Designing a Minibinder Against a Streptomyces Endonuclease VII Domain Protein

A tryptophan on a helix marked the binding site on the target, an endonuclease VII domain-containing protein from Streptomyces sp. NBC_01590. All structures and binding changes described here came from computational prediction rather than experiment.

Target sequence: MVHKYGIGWERRMEIAQEQGDVCPVCGAPDDIATGEGLHVDHCHDSGAVRGLLCGACNRAIGLMRDNIDVLRAAISYLERQGAKAPSLH

Starting binder, the first lead: GRYRERFRVEGRDELFRVLRESLREARELRERVREVDPRSYARLERAEAQVERVIREIERGEPPEGIRDPMVLYFLLMTLDNVEERLAARAQ

Predicted complex (target, then binder):
């Protein structure tokens, strides 16, 4: 018997277990029962699954166009601003 | 491991029975690891909470929601296998 949902979701569950059932970026737990489970993340170039991310981290990386240089620039920006504004009030 | 073999469930009545059986076993295993493996304790607690939600919905007569109920069962079964393996490794 062919289970079109079973093949895809069984591998998804294996990946979740390998990640400790959390988003590897922010630590958000995998919550399948409420529909707020981790999302499958794919490499745009290869189509390969990279891992599972919470919706927020998945969207954030996508808004940064999956671009490591942009993400690194965002990190650098935050680090510079944290060093410059420790006591505005 | 041995828990994932239970995933040969056919039909809603069998799914409900296996959910309840596996939940009882998960609660027992969680108590066994409480003091020695806090990470496994937390993982079981989260998996149990999801199963408990599904069980409550079935008990209220709510219709199945796609493949979610089987996914939640499989999640618990995989967690049980992982925790049992970790516990066995600690006894060595």
């Amino acid at each position: 018997m062919v289970h079109k949902y079973g093949i895809g979701w069984e591998r998804r569950m294996e990946i979740a277990q390998e990640q400790g059932d959390v988003c590897p970026v922010c630590g958000a737990p995998d919550d399948i029962a409420t529909g707020e489970g981790l999302h499958v993340d794919h490499c745009h170039d290869s189509g390969a699954v990279r891992g599972l991310l919470c919706g927020a981290c998945n969207r954030a990386i996508g808004l940064m166009r999956d671009n490591i240089d942009v993400l690194r620039a965002a990190i650098s920006y935050l680090e510079r601003q944290g060093a410059k504004a420790p006591s505005l009030h | 491991g041995r828990y994932r073999e239970r995933f040969r469930v056919e039909g809603r009545d069998e799914l409900f029975r296996v959910l309840r059986e596996s939940l009882r076993e998960a609660r027992e295993l969680r108590e066994r690891v409480r003091e020695v493996d806090p990470r496994s304790y937390a993982r079981l607690e989260r998996a149990e909470a999801q199963v408990e939600r599904v069980i409550r919905e079935i008990e209220r007569g709510e219709p199945p929601e796609g493949i979610r109920d089987p996914m939640v069962l499989y999640f618990l079964l995989m967690t049980l296998d992982n925790v049992e393996e970790r516990l066995a490794a600690r006894a060595q």

The target's Trp9, Met13, Ile32 and Ala33 offered a largely nonpolar surface, bordered by Glu10, Glu14, Gln17 and the loop residues Asp21, Asp30 and Asp31. The 92-residue binder met it mainly with helices 3 and 4. Each mutant was made from the current lead and compared with it.

1. With F7N, Q50N and V72F, the binder was predicted to bind much less tightly. In the lead, Phe7 lay against the target's Trp9, Gln50 hydrogen-bonded to the target backbone at Asp30, Ile32 and Ala33, and Val72 rested on Ile32 and Ala33. The mutant could not be placed reliably, and no single substitution could be blamed.

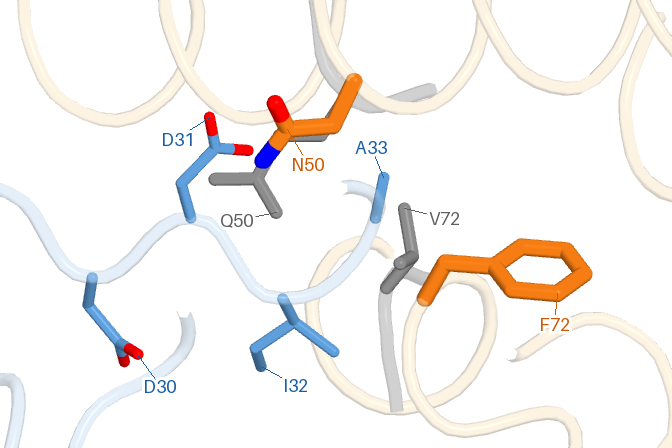
Q50N and V72F near target Asp30, Asp31, Ile32 and Ala33, with old side chains gray, new ones orange and target residues blue. Only one of the repeated predictions is pictured each time, with dashes for its possible hydrogen bonds; only those that persist from model to model count as bonds in the text.

2. Y74H was a predicted regression from the current lead. The binder's Tyr74 had spanned the target's Trp9, Glu10 and Met13. Histidine's smaller, more polar ring may have covered them less well, although the mutant's position was too uncertain to show this.

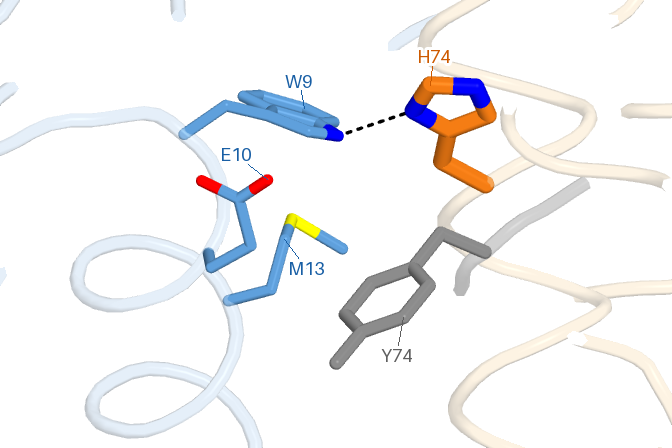
Y74H beside target Trp9, Glu10 and Met13.

3. The binder was changed by R43H and R68F, and severe impairment of binding was predicted. Arg43 had hydrogen-bonded to the target's Gln17 and formed a salt bridge with Asp21. Arg68 had lain along the target's Ile32 and Ala33, hydrogen-bonding to the latter's backbone. Histidine is shorter and mostly uncharged, and a phenyl ring donates no hydrogen bond, so either could have hurt. No dependable complex emerged.

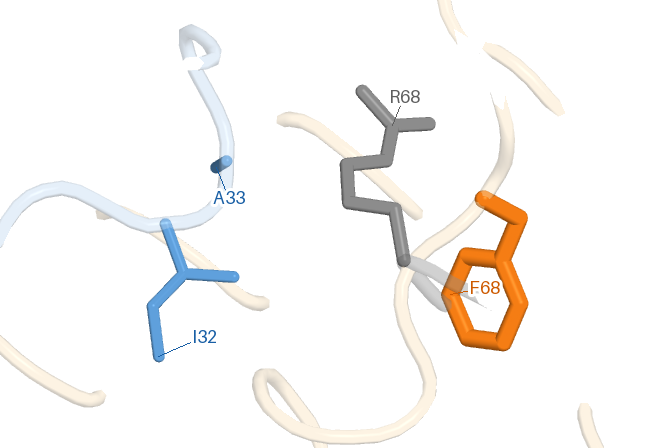
R68F near target Ile32 and Ala33, with the mutant superimposed on the lead's pose.

4. With Q50N alone in place, predicted binding fell sharply. The binder's position became uncertain. Asparagine keeps glutamine's amide but is one methylene shorter, which suggested that the amide needed its full reach to meet the target backbone at Asp30, Ile32 and Ala33.

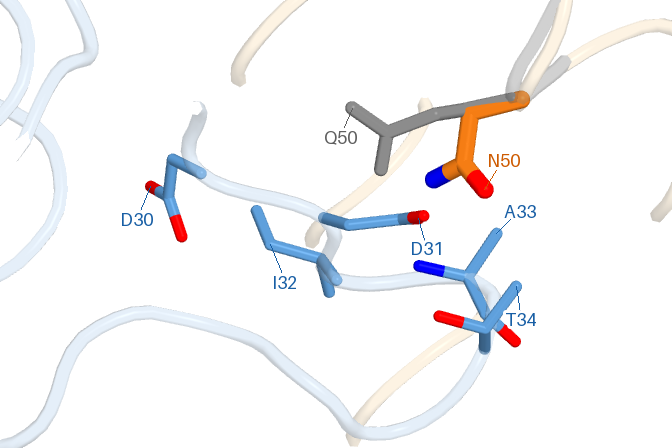
Q50N near target Asp30 to Thr34, with the mutant overlaid on the lead's pose.

5. With F7H and P70E, the binder was predicted to bind more tightly. His7 only grazed the target's Trp9 and Glu10, whereas Phe7 had sat against Trp9. Glu70, however, lay against Trp9, where Pro70 had made no lasting target contact. Replacing proline may also have steadied helix 4, but neither substitution was tested alone. This mutant became the current lead.

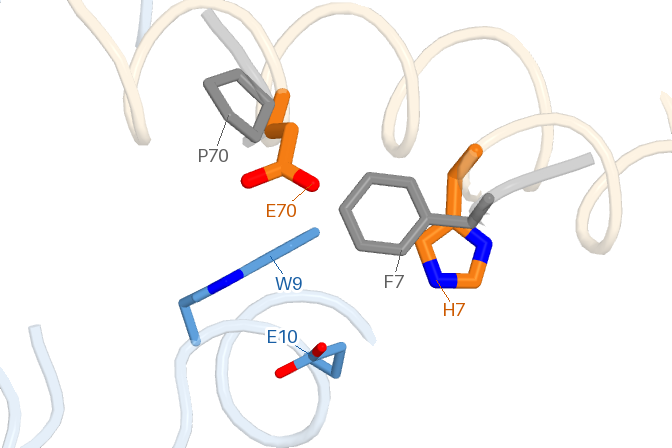
F7H and P70E beside target Trp9 and Glu10.

6. M71I marked a step back in predicted binding. The binder's Met71 had nestled among the target's Tyr5, Trp9, Met13 and Ile32. Ile71 exchanged Tyr5 for the target's Met1, and the binder's Glu70 lost Trp9. A flexible, unbranched chain probably fitted here better than a stiff, branched one.

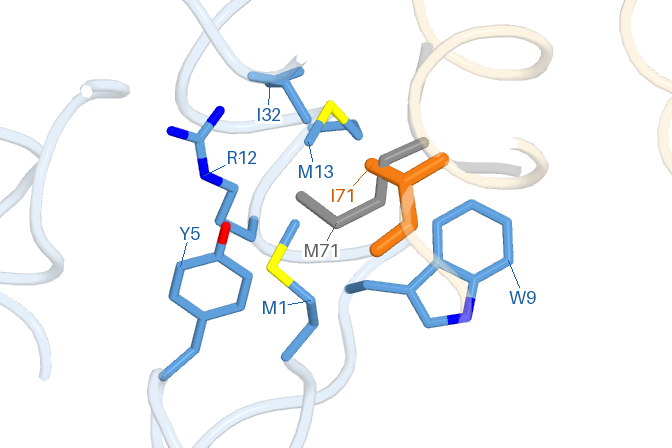
M71I among target Met1, Tyr5, Trp9, Arg12, Met13 and Ile32.

7. After R43K and V72T, the computed result was a heavy loss of binding. Lys43 gave up arginine's bonds to the target's Gln17 and Asp21 and only brushed Gly20. Thr72, with a hydroxyl in place of a valine methyl, scarcely met the target's nonpolar Ile32 and Ala33. The binder's Tyr74, Met78 and Thr79 also lost contacts, suggesting a wider loosening.

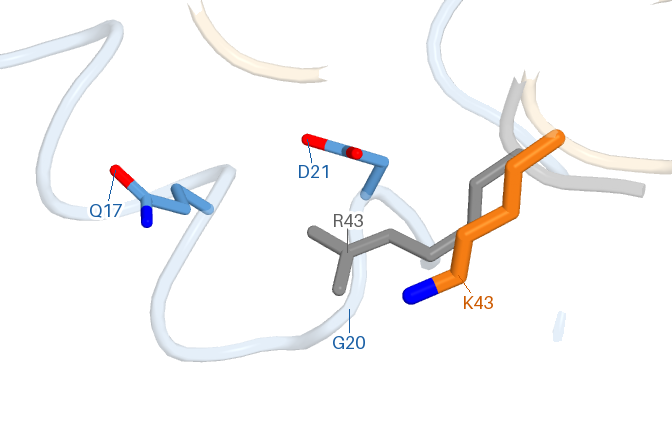
R43K near target Gln17, Gly20 and Asp21.

8. With M78L in place, predicted binding rose. Leu78 kept methionine's contacts with the target's Met13, Glu14 and Gln17 and added a backbone hydrogen bond to Gln17. The binder's Tyr74 also gained a hydrogen bond to Glu14. The more compact leucine may have let the helices settle together. This mutant became the current lead.

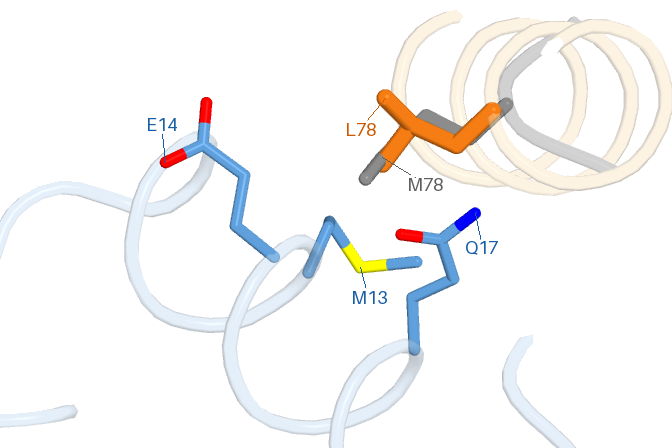
M78L against target Met13, Glu14 and Gln17.

9. With Q50N, now tried on this lead, the binder was again expected to bind far less tightly. This time the contacts could be read: Asn50 touched the target's Ala33 but made none of glutamine's hydrogen bonds to the target backbone. That supported the argument from reach. Because backbone groups cannot swing out as side chains do, their partner must be placed precisely.

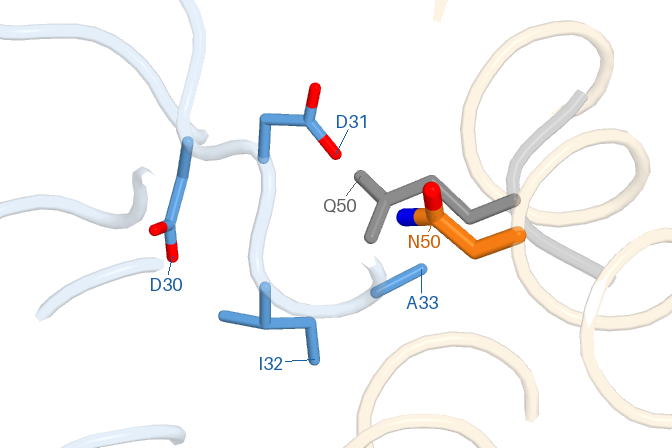
Q50N near target Asp30, Asp31, Ile32 and Ala33.

10. R43K by itself was a predicted regression. Arg43 had hydrogen-bonded to the backbone of the target's Gln17, rested on Gly20 and paired with Asp21, while Lys43 only skimmed them. Positive charge was apparently not enough, perhaps because arginine's broad guanidinium group can serve several partners at once. The loss was milder than in mutant 7, hinting that V72T had added to the harm there, though the leads differed.

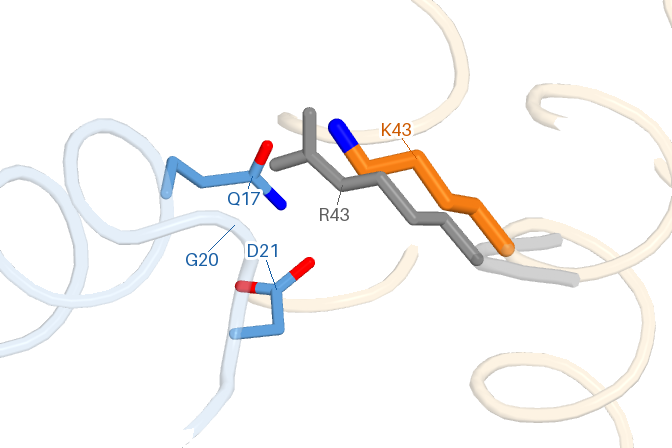
R43K beside target Gln17, Gly20 and Asp21.

11. The binder was changed by R46E, I67L and R68Y, and the prediction was strong impairment of binding. Arg46 had hovered near the target's Asp21, which a glutamate might repel. Ile67 had touched the target's Val2 and Trp9, and Arg68 had bonded to the Ala33 backbone. With no trustworthy model of the complex, their effects could not be separated.

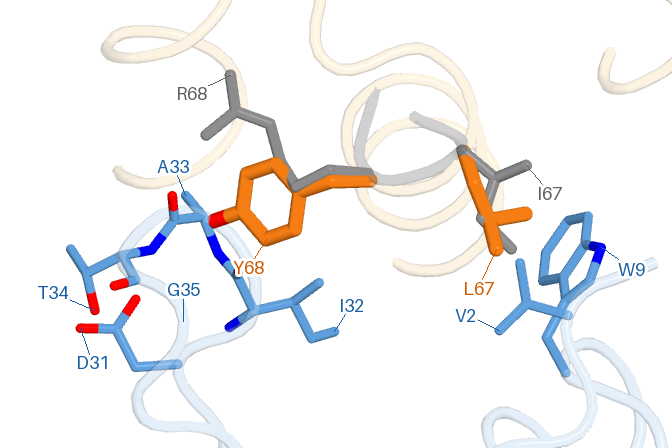
I67L and R68Y near target Val2, Trp9 and Asp31 to Gly35, with the mutant superimposed on the lead's pose.

12. With R68H in place, computed binding fell steeply. His68 made only a glancing contact with the target's Ile32, and the hydrogen bond to the Ala33 backbone disappeared. Arginine probably did two jobs, with its long stem covering nonpolar surface and its tip donating the bond. Every ring tried at this position came in a much poorer mutant, although only histidine was tested alone.

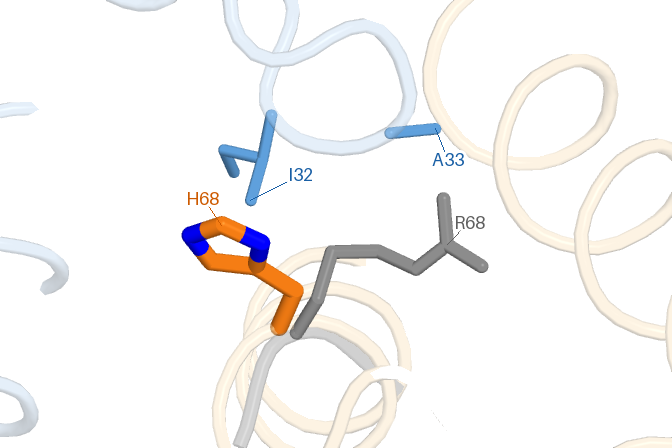
R68H beside target Ile32 and Ala33.

13. With E70L, F75L and L78V, the binder was predicted to bind less tightly. Leu70 still touched the target's Trp9. Leu75 kept phenylalanine's contacts with Met13 and Asp21 but lost Ile32, and Val78 retained only Gln17. The binder's Tyr74 also lost its bond to Glu14, as did Arg43 its bond to the Gln17 backbone. The smaller side chains probably left the interface underfilled.

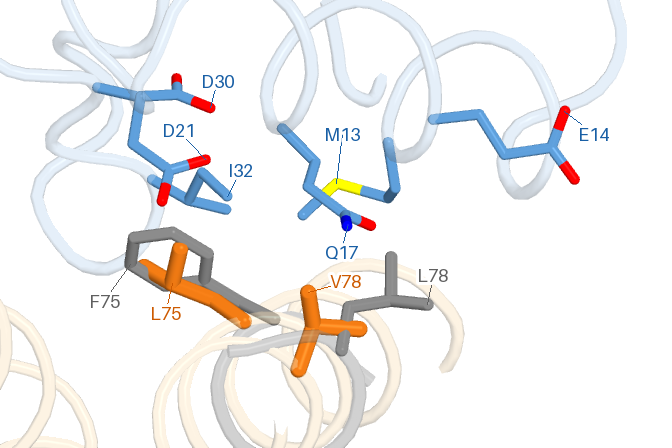
F75L and L78V near target Met13, Glu14, Gln17, Asp21, Asp30 and Ile32.

14. Y74F, F75I and L78M together were a large predicted regression. Lacking the hydroxyl, Phe74 could not hydrogen-bond to the target's Glu14, and it also lost Glu10. Ile75 no longer reached the target's Asp21, while Met78 lost Met13 and the backbone bond to Gln17. The return to methionine undid an earlier gain, but the shares of the other substitutions were unknown.

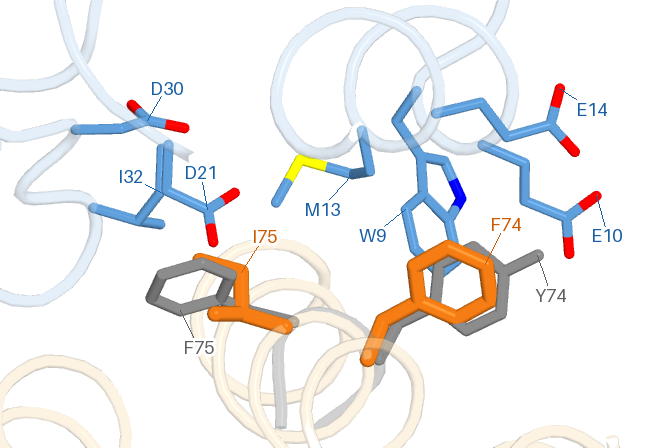
Y74F and F75I near target Trp9, Glu10, Met13, Glu14, Asp21, Asp30 and Ile32.

15. The binder was changed by R53E, with essentially no net effect on predicted binding. Glu53 kept arginine's contact with the target's Ala33 and lost Thr34, while the binder's Ile67 and Met71 picked up the target's Met1 and Arg12, respectively. Tolerance of a charge reversal suggested that this position contributed little. The current lead was retained.

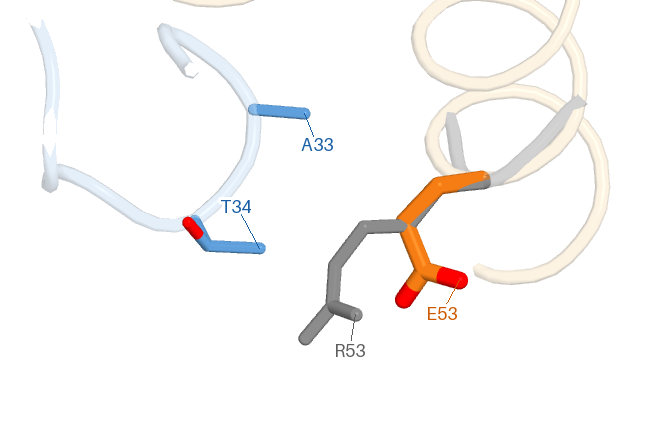
R53E beside target Ala33 and Thr34.

16. With R53Q, E70Q and F75E in place, predicted binding dropped greatly. The mutant found no reliable placement. F75E was the likeliest cause, though it was not isolated: it put a carboxylate where phenylalanine had met the target's nonpolar Met13 and Ile32, next to the like charge of Asp21.

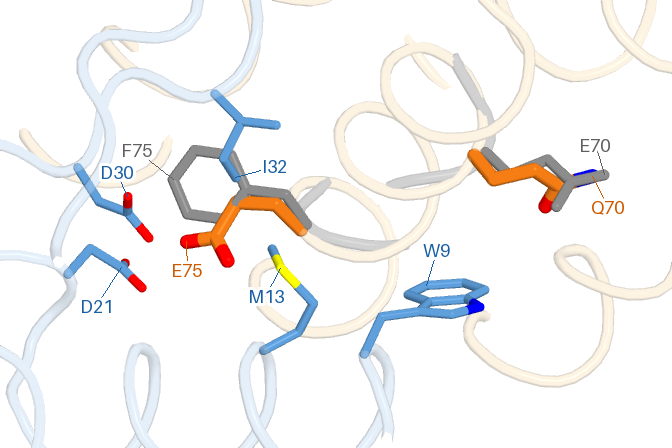
F75E and E70Q near target Trp9, Met13, Asp21, Asp30 and Ile32, with the mutant overlaid on the lead's pose.

17. With R53H, E70N and F75M, the binder was predicted to bind more tightly. His53 touched the target's Ala33 but not Thr34, and Asn70 stayed against Trp9. Met75 kept Met13, Asp21 and Ile32 and extended to Asp30, while the binder's Met71 gained the target's Arg12. Methionine's flexible reach may have succeeded where leucine and isoleucine fell short, but the credit belonged to the set. This mutant became the current lead.

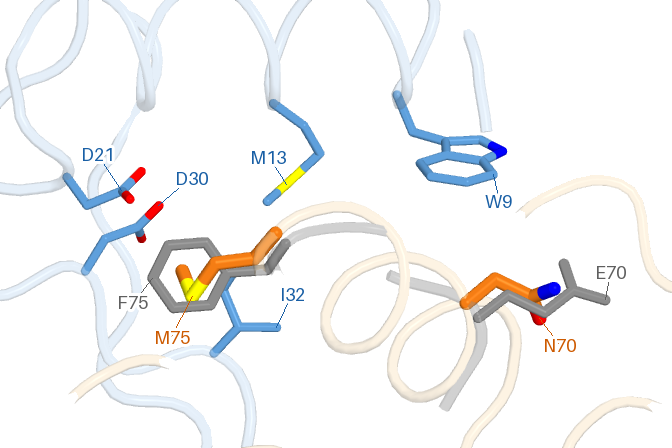
F75M and E70N near target Trp9, Met13, Asp21, Asp30 and Ile32.

Mutant 17 was the best design overall, carrying F7H, R53H, P70N, F75M and M78L relative to the start. It was predicted to bind far better than the starting binder, with a confidently modelled interface.

Final binder: GRYRERHRVEGRDELFRVLRESLREARELRERVREVDPRSYARLERAEAQVEHVIREIERGEPPEGIRDNMVLYMLLLTLDNVEERLAARAQ

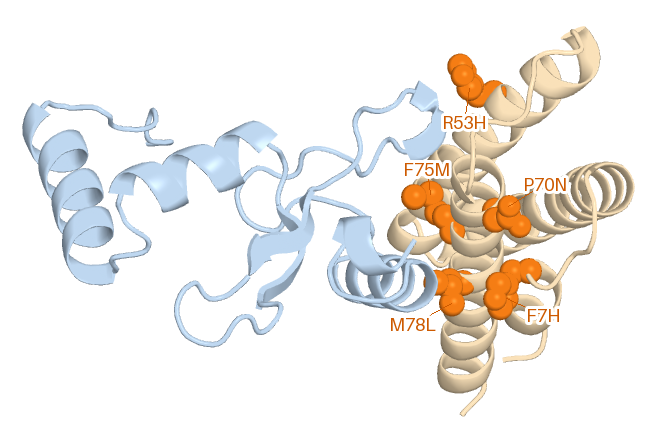
The whole final complex, with the target pale blue, the binder pale orange and side chains that differ from the start as orange spheres.

For this target, the predictions favored long polar side chains at the edge of the site. The binder's Gln50 and Arg68 bonded to the target backbone around Ile32 and Ala33, and Arg43 linked Gln17 with Asp21. Even conservative changes such as Q50N and R43K were disfavored.

In the center, they favored well-fitted, mostly nonpolar side chains on binder helix 4: flexible Met71 by the target's Trp9, Tyr74 with its hydroxyl toward Glu14, and Leu78 against Met13 and Gln17. Val72 and a far-reaching nonpolar residue at 75 also looked suitable, though on evidence from combined substitutions only. Binder positions 53 and 70 appeared more permissive. The changes to avoid were shortening the polar anchors, placing a ring at 68, histidine at 74 or isoleucine at 71, and probably burying an acid at 75.